Sequence variants of a nanobody against Stage V sporulation protein S

The target, Stage V sporulation protein S from the Terrabacteria group: METLRVSGKSRPNAVAGAIAALIRTEGQLEVQAIGPAAVNQAVKALAIARSYLEGDHLDLTAQPAFVKLDLESEERTALKFVVLAHTPVR

The starting nanobody, numbered sequentially along its chain: EVQLVESGGGLVQPGRSLTLSCAASGFISSIDAMGWYRQAPGKQRELVAAISSDNTYYADSVKGRFTISRDNAKNSIYLQMNSLRPEDTALYYCAATEWLSGFKKYWGQGTQVTVSS

All structures and binding effects here are computed rather than measured, and they may be mistaken.

Design 1. The N55->I, Y57->H, W99->S variant is predicted to bind less tightly than the starting sequence, which remains the parent. In the parent's CDR2, N55 hydrogen-bonds to target R24, while Y57 bonds to target E2 and lies against L4, A18 and L22. In CDR3, W99 covers target D56, L58 and T87. The variant has no reliable pose, but isoleucine cannot make asparagine's side-chain bond, and the other mutations remove nonpolar surface.

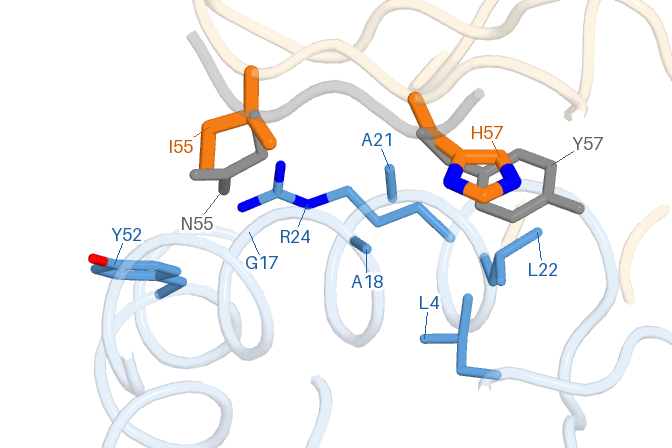
Binder Y57->H and N55->I near target L4, A18, L22 and R24, with old side chains gray, new ones orange and target residues blue. In every panel, a dashed line is a polar contact in that particular model; the discussion ignores those that don't recur across predictions.

Design 2. The binder with A50->W and S52->Q should bind far less avidly than the parent sequence. Both original side chains are small and sit against a target helix, A50 touching target T25 and S52 hydrogen-bonding to target R24. Larger ones probably lack room there, although the variant cannot be placed with confidence.

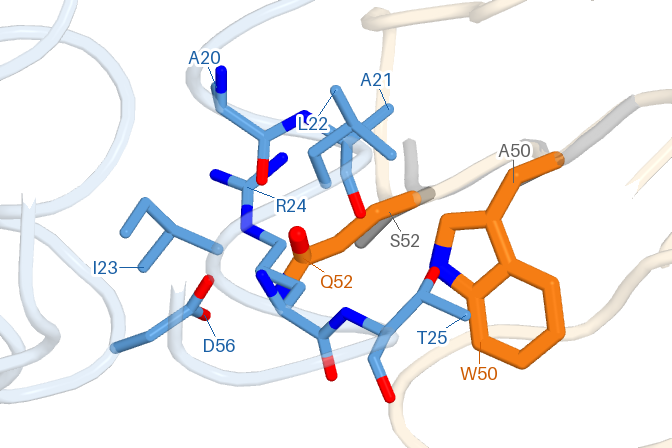
Binder S52->Q and A50->W, laid onto the parent's pose, near target A21, R24 and T25.

Design 3. With S52->A and W99->L, the binder's predicted affinity rises, and this becomes the parent sequence. A52 still rests on target R24, but the hydrogen bonds to that arginine from binder positions 52 and 55 are gone. Of the tryptophan's target partners, L99 keeps only L58. These losses do not explain the gain, and neither mutation can be credited alone.

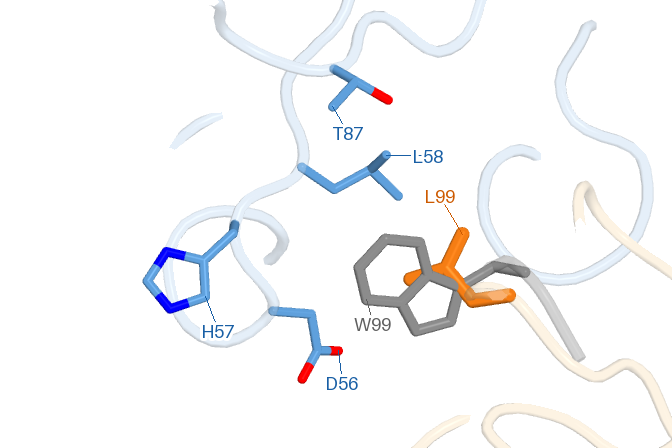
Binder W99->L beside target D56, H57, L58 and T87.

Design 4. The T97->I, F103->M variant is modelled as forming a much weaker complex than the parent sequence. I97 still meets target T25, but M103 reaches only target G27, where the phenyl ring also covers R24 and A85. Binder K105 loses its bond to the target T25 backbone, and binder L47 leaves target E2, so the disturbance seems to spread beyond the mutated sites.

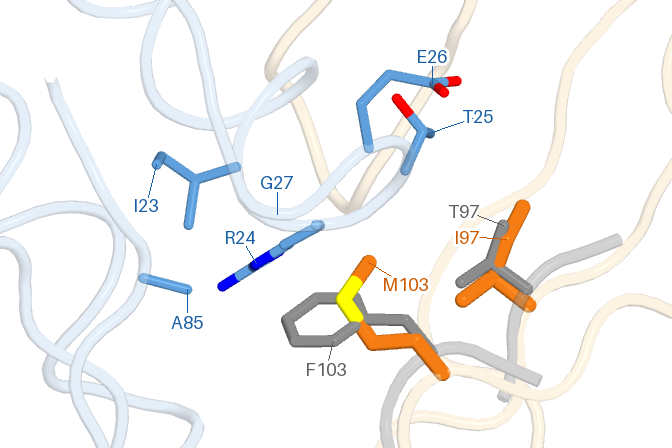
Binder F103->M and T97->I with target R24, T25, G27 and A85.

Design 5. Carrying A50->L, S53->Y and F103->Q, the binder is expected to bind much less avidly than the parent sequence. No dependable pose emerges. Leucine may crowd target T25, and glutamine puts a polar amide where the parent lays a flat ring over target R24, G27 and A85. Binder S53 only grazes R24, so the tyrosine's part is hard to judge.

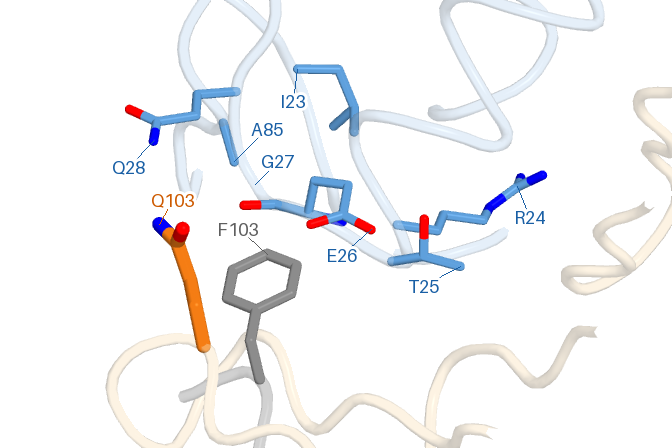
Binder F103->Q near target R24, G27 and A85.

Design 6. The mutations are T56->M, Y57->H and T97->Y, and computed affinity falls steeply. In the parent, T56 lightly brushes target G17, A18 and A21, whereas T97 sits directly against target T25. The new geometry is uncertain, but tyrosine may be too large at 97, and histidine at 57 may be too short to keep the bond to target E2.

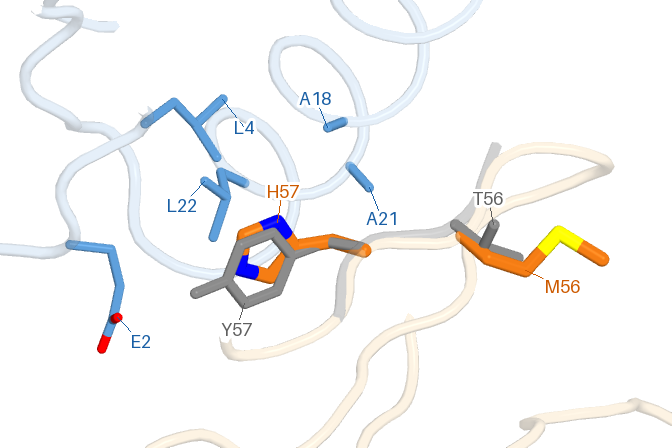
Binder Y57->H and T56->M, superposed on the parent's pose, with target E2, L4, A18, A21 and L22.

Design 7. The complex with the S53->Q, Y57->V variant is predicted to be looser than with the parent sequence. Q53 gains contact with target R24 and a hydrogen bond to target D56. V57 lies against target A18, A21 and L22, but loses L4 and the bond to E2. The tyrosine's reach and hydroxyl are plausibly worth more than anything the glutamine adds.

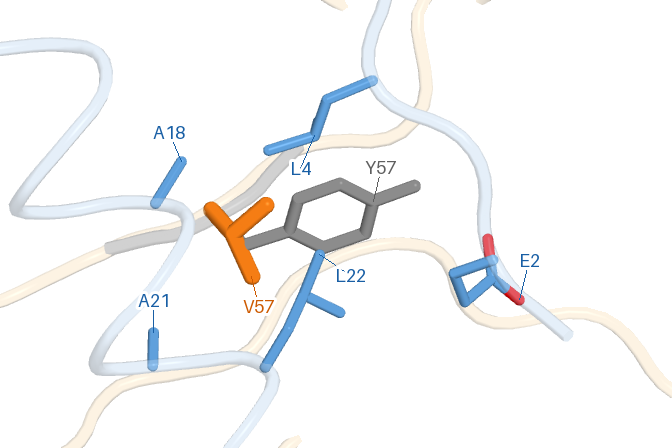
Binder Y57->V among target E2, L4, A18, A21 and L22.

Design 8. The binder with D32->T and A50->N should hold the target far less avidly than the parent sequence. D32, in CDR1, hardly meets target R24, while A50 fits against target T25. Asparagine may bring unwanted bulk and polarity to that close contact, though without a trustworthy pose the loss of negative charge near R24 is also a candidate.

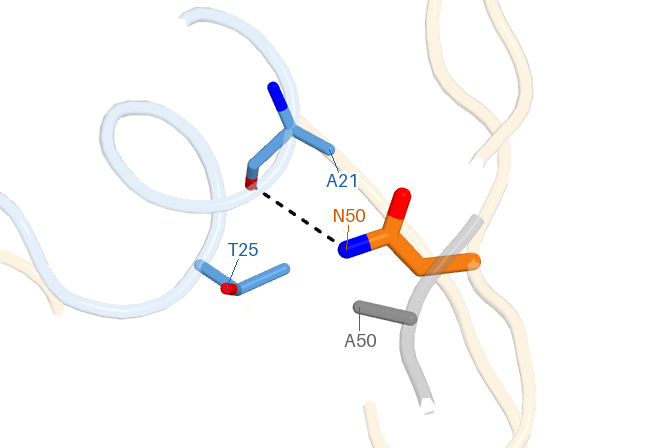
Binder A50->N beside target A21 and T25.

Design 9. When N55->Y and T97->I are introduced, predicted affinity drops sharply. The parent's N55 lies against target G17, A20 and Y52, and its T97 against target T25; the variant's contacts are unresolved. Isoleucine at 97 also accompanies the large loss in design 4, which suggests that threonine's size or hydroxyl matters, but neither design isolates it.

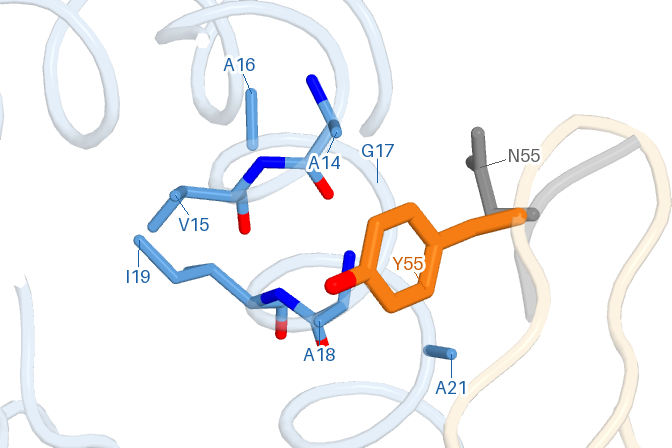
Binder N55->Y, laid onto the parent's pose, near target G17, A18 and A21.

Design 10. The A50->N, K105->H variant is computed to bind far less tightly than the parent sequence. Binder K105 normally hydrogen-bonds to the target T25 backbone and forms a salt bridge with target E26. Histidine, shorter and mostly neutral, is unlikely to do both. With no reliable pose, that cost cannot be separated from possible crowding of T25 by the asparagine.

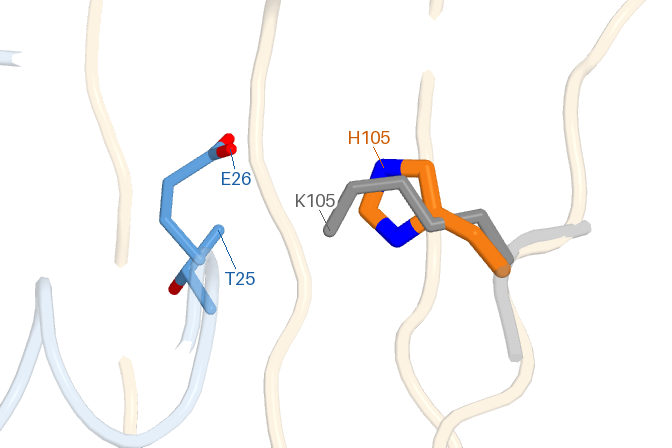
Binder K105->H, superposed on the parent's pose, with target T25 and E26.

Design 11. With D32->N, A33->V and A52->S, the binder should bind much less avidly than the parent sequence. All three positions lie near target R24, and A33 also touches target T25. Serine at 52 is accommodated in the starting complex, so suspicion falls more on the branched valine or the lost charge, although the variant's placement is uncertain.

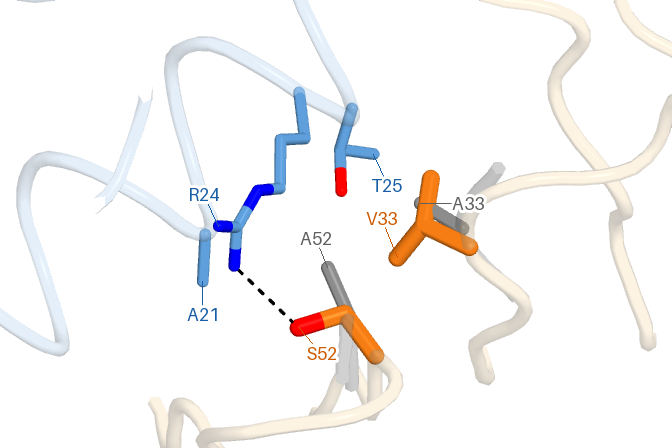
Binder A33->V and A52->S near target A21, R24 and T25.

Design 12. The binder takes N55->Y and T56->V, and its modelled affinity falls. Y55 meets the same target residues as the asparagine, G17, A20 and Y52, and V56 stays as marginal as the threonine. The contacts therefore offer no clear reason for the loss. It is milder than in design 9, consistent with T97->I contributing there.

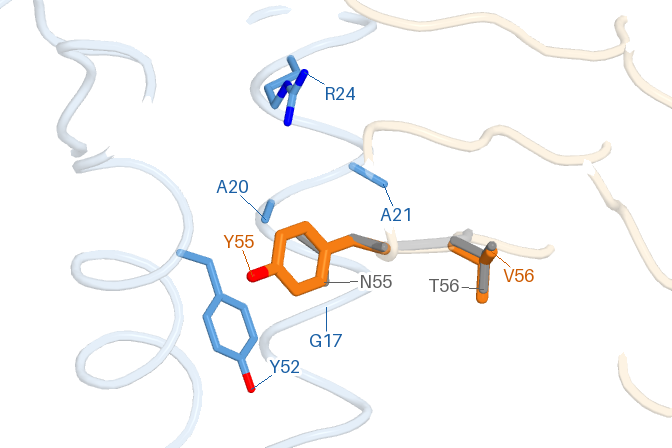
Binder N55->Y and T56->V with target G17, A20, A21 and Y52.

Design 13. The L99->I, F103->D variant is predicted to form a far weaker complex than the parent sequence. In the parent, L99 touches target L58 and F103 covers target R24, G27 and A85. No convincing pose is found, but aspartate would strip that cover and be costly to bury, while isoleucine's different branching might alter the fit against L58.

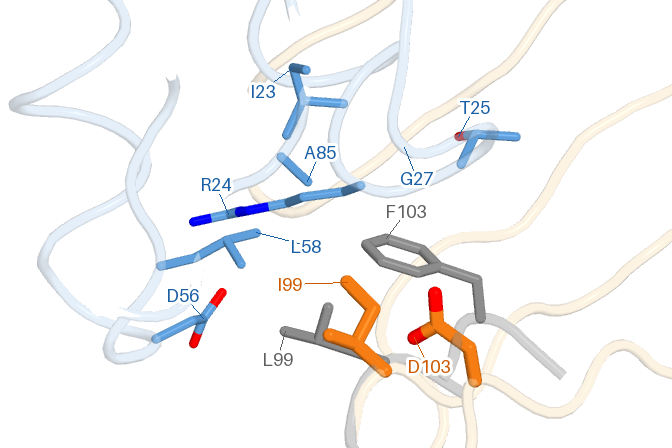
Binder F103->D and L99->I, laid onto the parent's pose, near target R24, G27, L58 and A85.

Design 14. The binder bearing Y57->M and F103->S is expected to bind far less avidly than the parent sequence. Two aromatic rings go at once, one from target L4, A18 and L22 and the other from target R24, G27 and A85. The new contacts are uncertain, but methionine has no hydroxyl for target E2, and serine is probably too small to replace a ring.

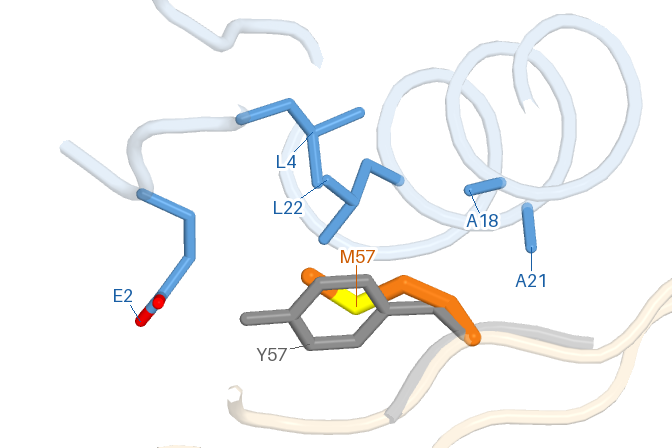
Binder Y57->M, superposed on the parent's pose, with target E2, L4, A18 and L22.

Design 15. After S53->W, Y57->I and F103->E, predicted affinity falls a long way. The same two rings are removed, and a bulky indole arrives at a position that only skims target R24. Glutamate seems ill suited to the surface around target G27 and A85, though there is no dependable pose from which to apportion the loss.

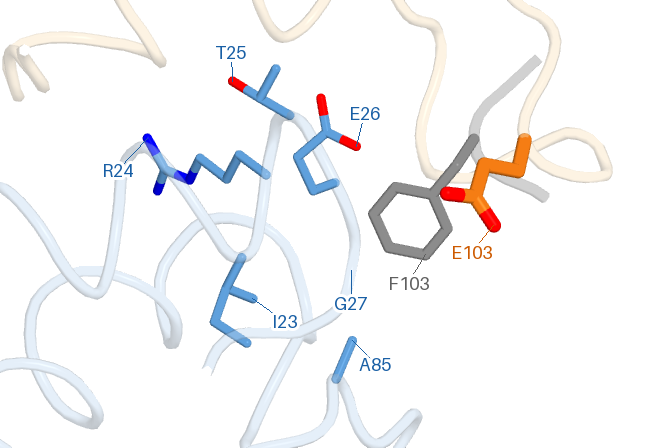
Binder F103->E, laid onto the parent's pose, near target R24, E26, G27 and A85.

Design 16. The L99->W, S101->G variant is predicted to bind more tightly than the parent sequence, and replaces it. The tryptophan sits differently than at the start: it hydrogen-bonds to the target R24 backbone and lies against target R24, G27, L58 and A85. Binder F103 gives up R24, G27 and A85, so W99 effectively takes over its patch, and binder L47 gains contact with target T25. Position 101 makes no lasting contact before or after; glycine may help the loop adjust, but it is not tested alone.

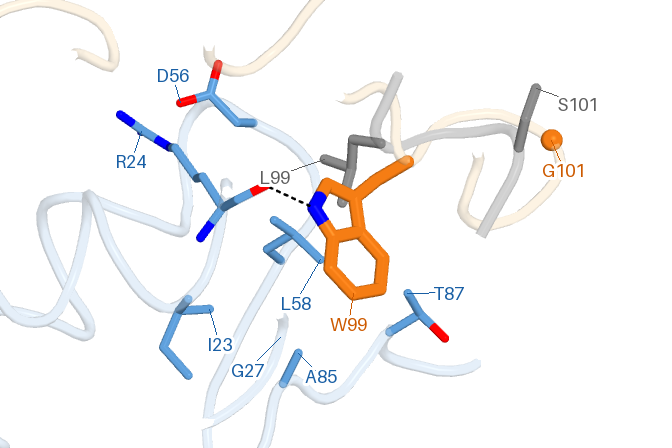
Binder L99->W and S101->G with target R24, G27, L58 and A85.

Design 17. The binder with Y57->R, T97->I and W99->I should bind far less avidly than the new parent sequence. Isoleucine at 99 has neither the indole's breadth nor its hydrogen-bond donor, arginine brings charge toward target L4, A18 and L22, and the threonine against target T25 is again replaced. Any of these could contribute, and the variant cannot be placed reliably.

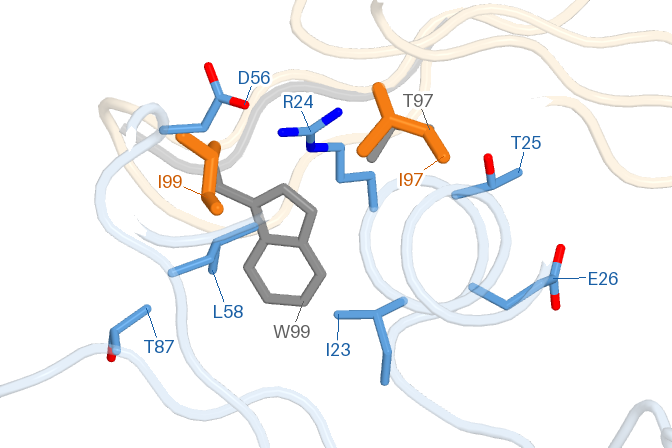
Binder W99->I and T97->I, superposed on the parent's pose, near target R24, T25 and L58.

Design 18. With A33->G, E98->T and F103->K, computed affinity rises, and all three pass into the parent sequence. F103 by now only brushes target T25, whereas K103 hydrogen-bonds to the target E26 backbone. The ring is presumably dispensable because W99 covers its former patch. G33 retains little contact with target R24 and T25, binder L47 leaves T25, and binder D32 gains a bond to target H57. Position 98 has no persistent contact either way, though losing its charge may help near acidic E26. The individual contributions are unknown.

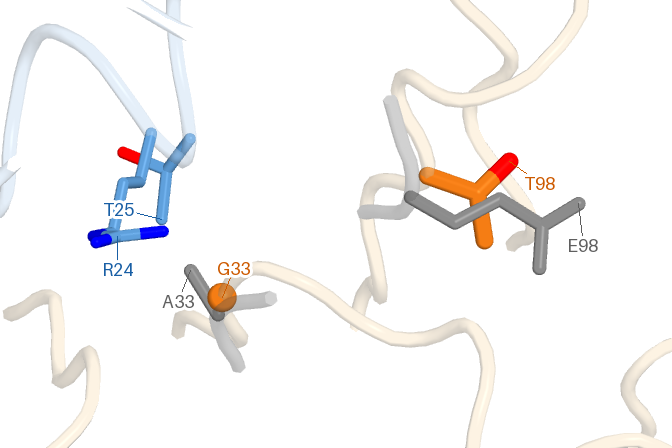
Binder A33->G and E98->T with target R24 and T25.

Design 19. The complex with the D32->E, K103->N, K105->R variant is predicted to be much weaker than with the parent sequence. E32 keeps the salt bridge to target R24 but loses the bond to target H57, and the shorter N103 no longer bonds to the target E26 backbone. R105 preserves the lysine's interactions with target T25 and E26, so the two missing hydrogen bonds are the likelier explanation.

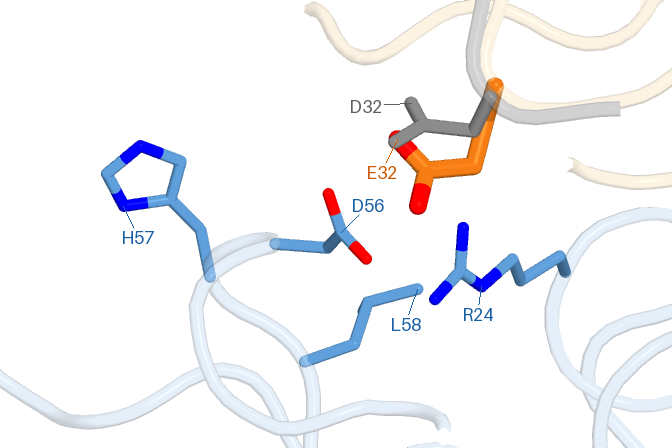
Binder D32->E near target R24, D56, H57 and L58.

Design 18 is the best overall, with a confidently modelled interface and far better predicted binding than the start. It carries A33->G, S52->A, E98->T, S101->G and F103->K, giving this sequence: EVQLVESGGGLVQPGRSLTLSCAASGFISSIDGMGWYRQAPGKQRELVAAIASDNTYYADSVKGRFTISRDNAKNSIYLQMNSLRPEDTALYYCAATTWLGGKKKYWGQGTQVTVSS

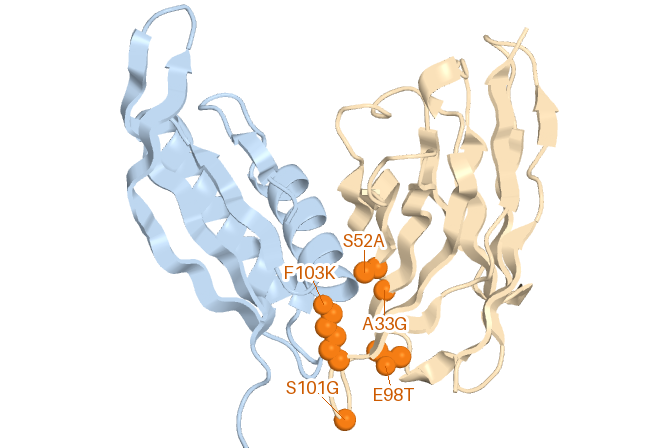
The whole final complex, with the target pale blue, the binder pale orange and side chains that differ from the start as orange spheres.

The predictions favor a binder that surrounds the helix end at target R24, T25 and E26 with polar partners. Binder D32 pairs with R24 and bonds to target H57, while binder K105 and framework Y37 engage E26. Binder T97, W99, K103 and K105 all hydrogen-bond to the backbone of this stretch. Two aromatic residues flank that network: Y57 reaches target E2 while covering L4, A18 and L22, and W99 covers target G27, L58 and A85.

Close to the helix, the favored binder residues are small, with glycine at 33, alanine at 50 and 52, asparagine at 55 and threonine at 97. The predictions argue against enlarging 50 or 97, replacing Y57, or altering the reach of the charged residues at 32 and 103. They also disfavor removing F103 unless another ring covers its patch. Because every design combines mutations, these preferences for individual positions remain inferences.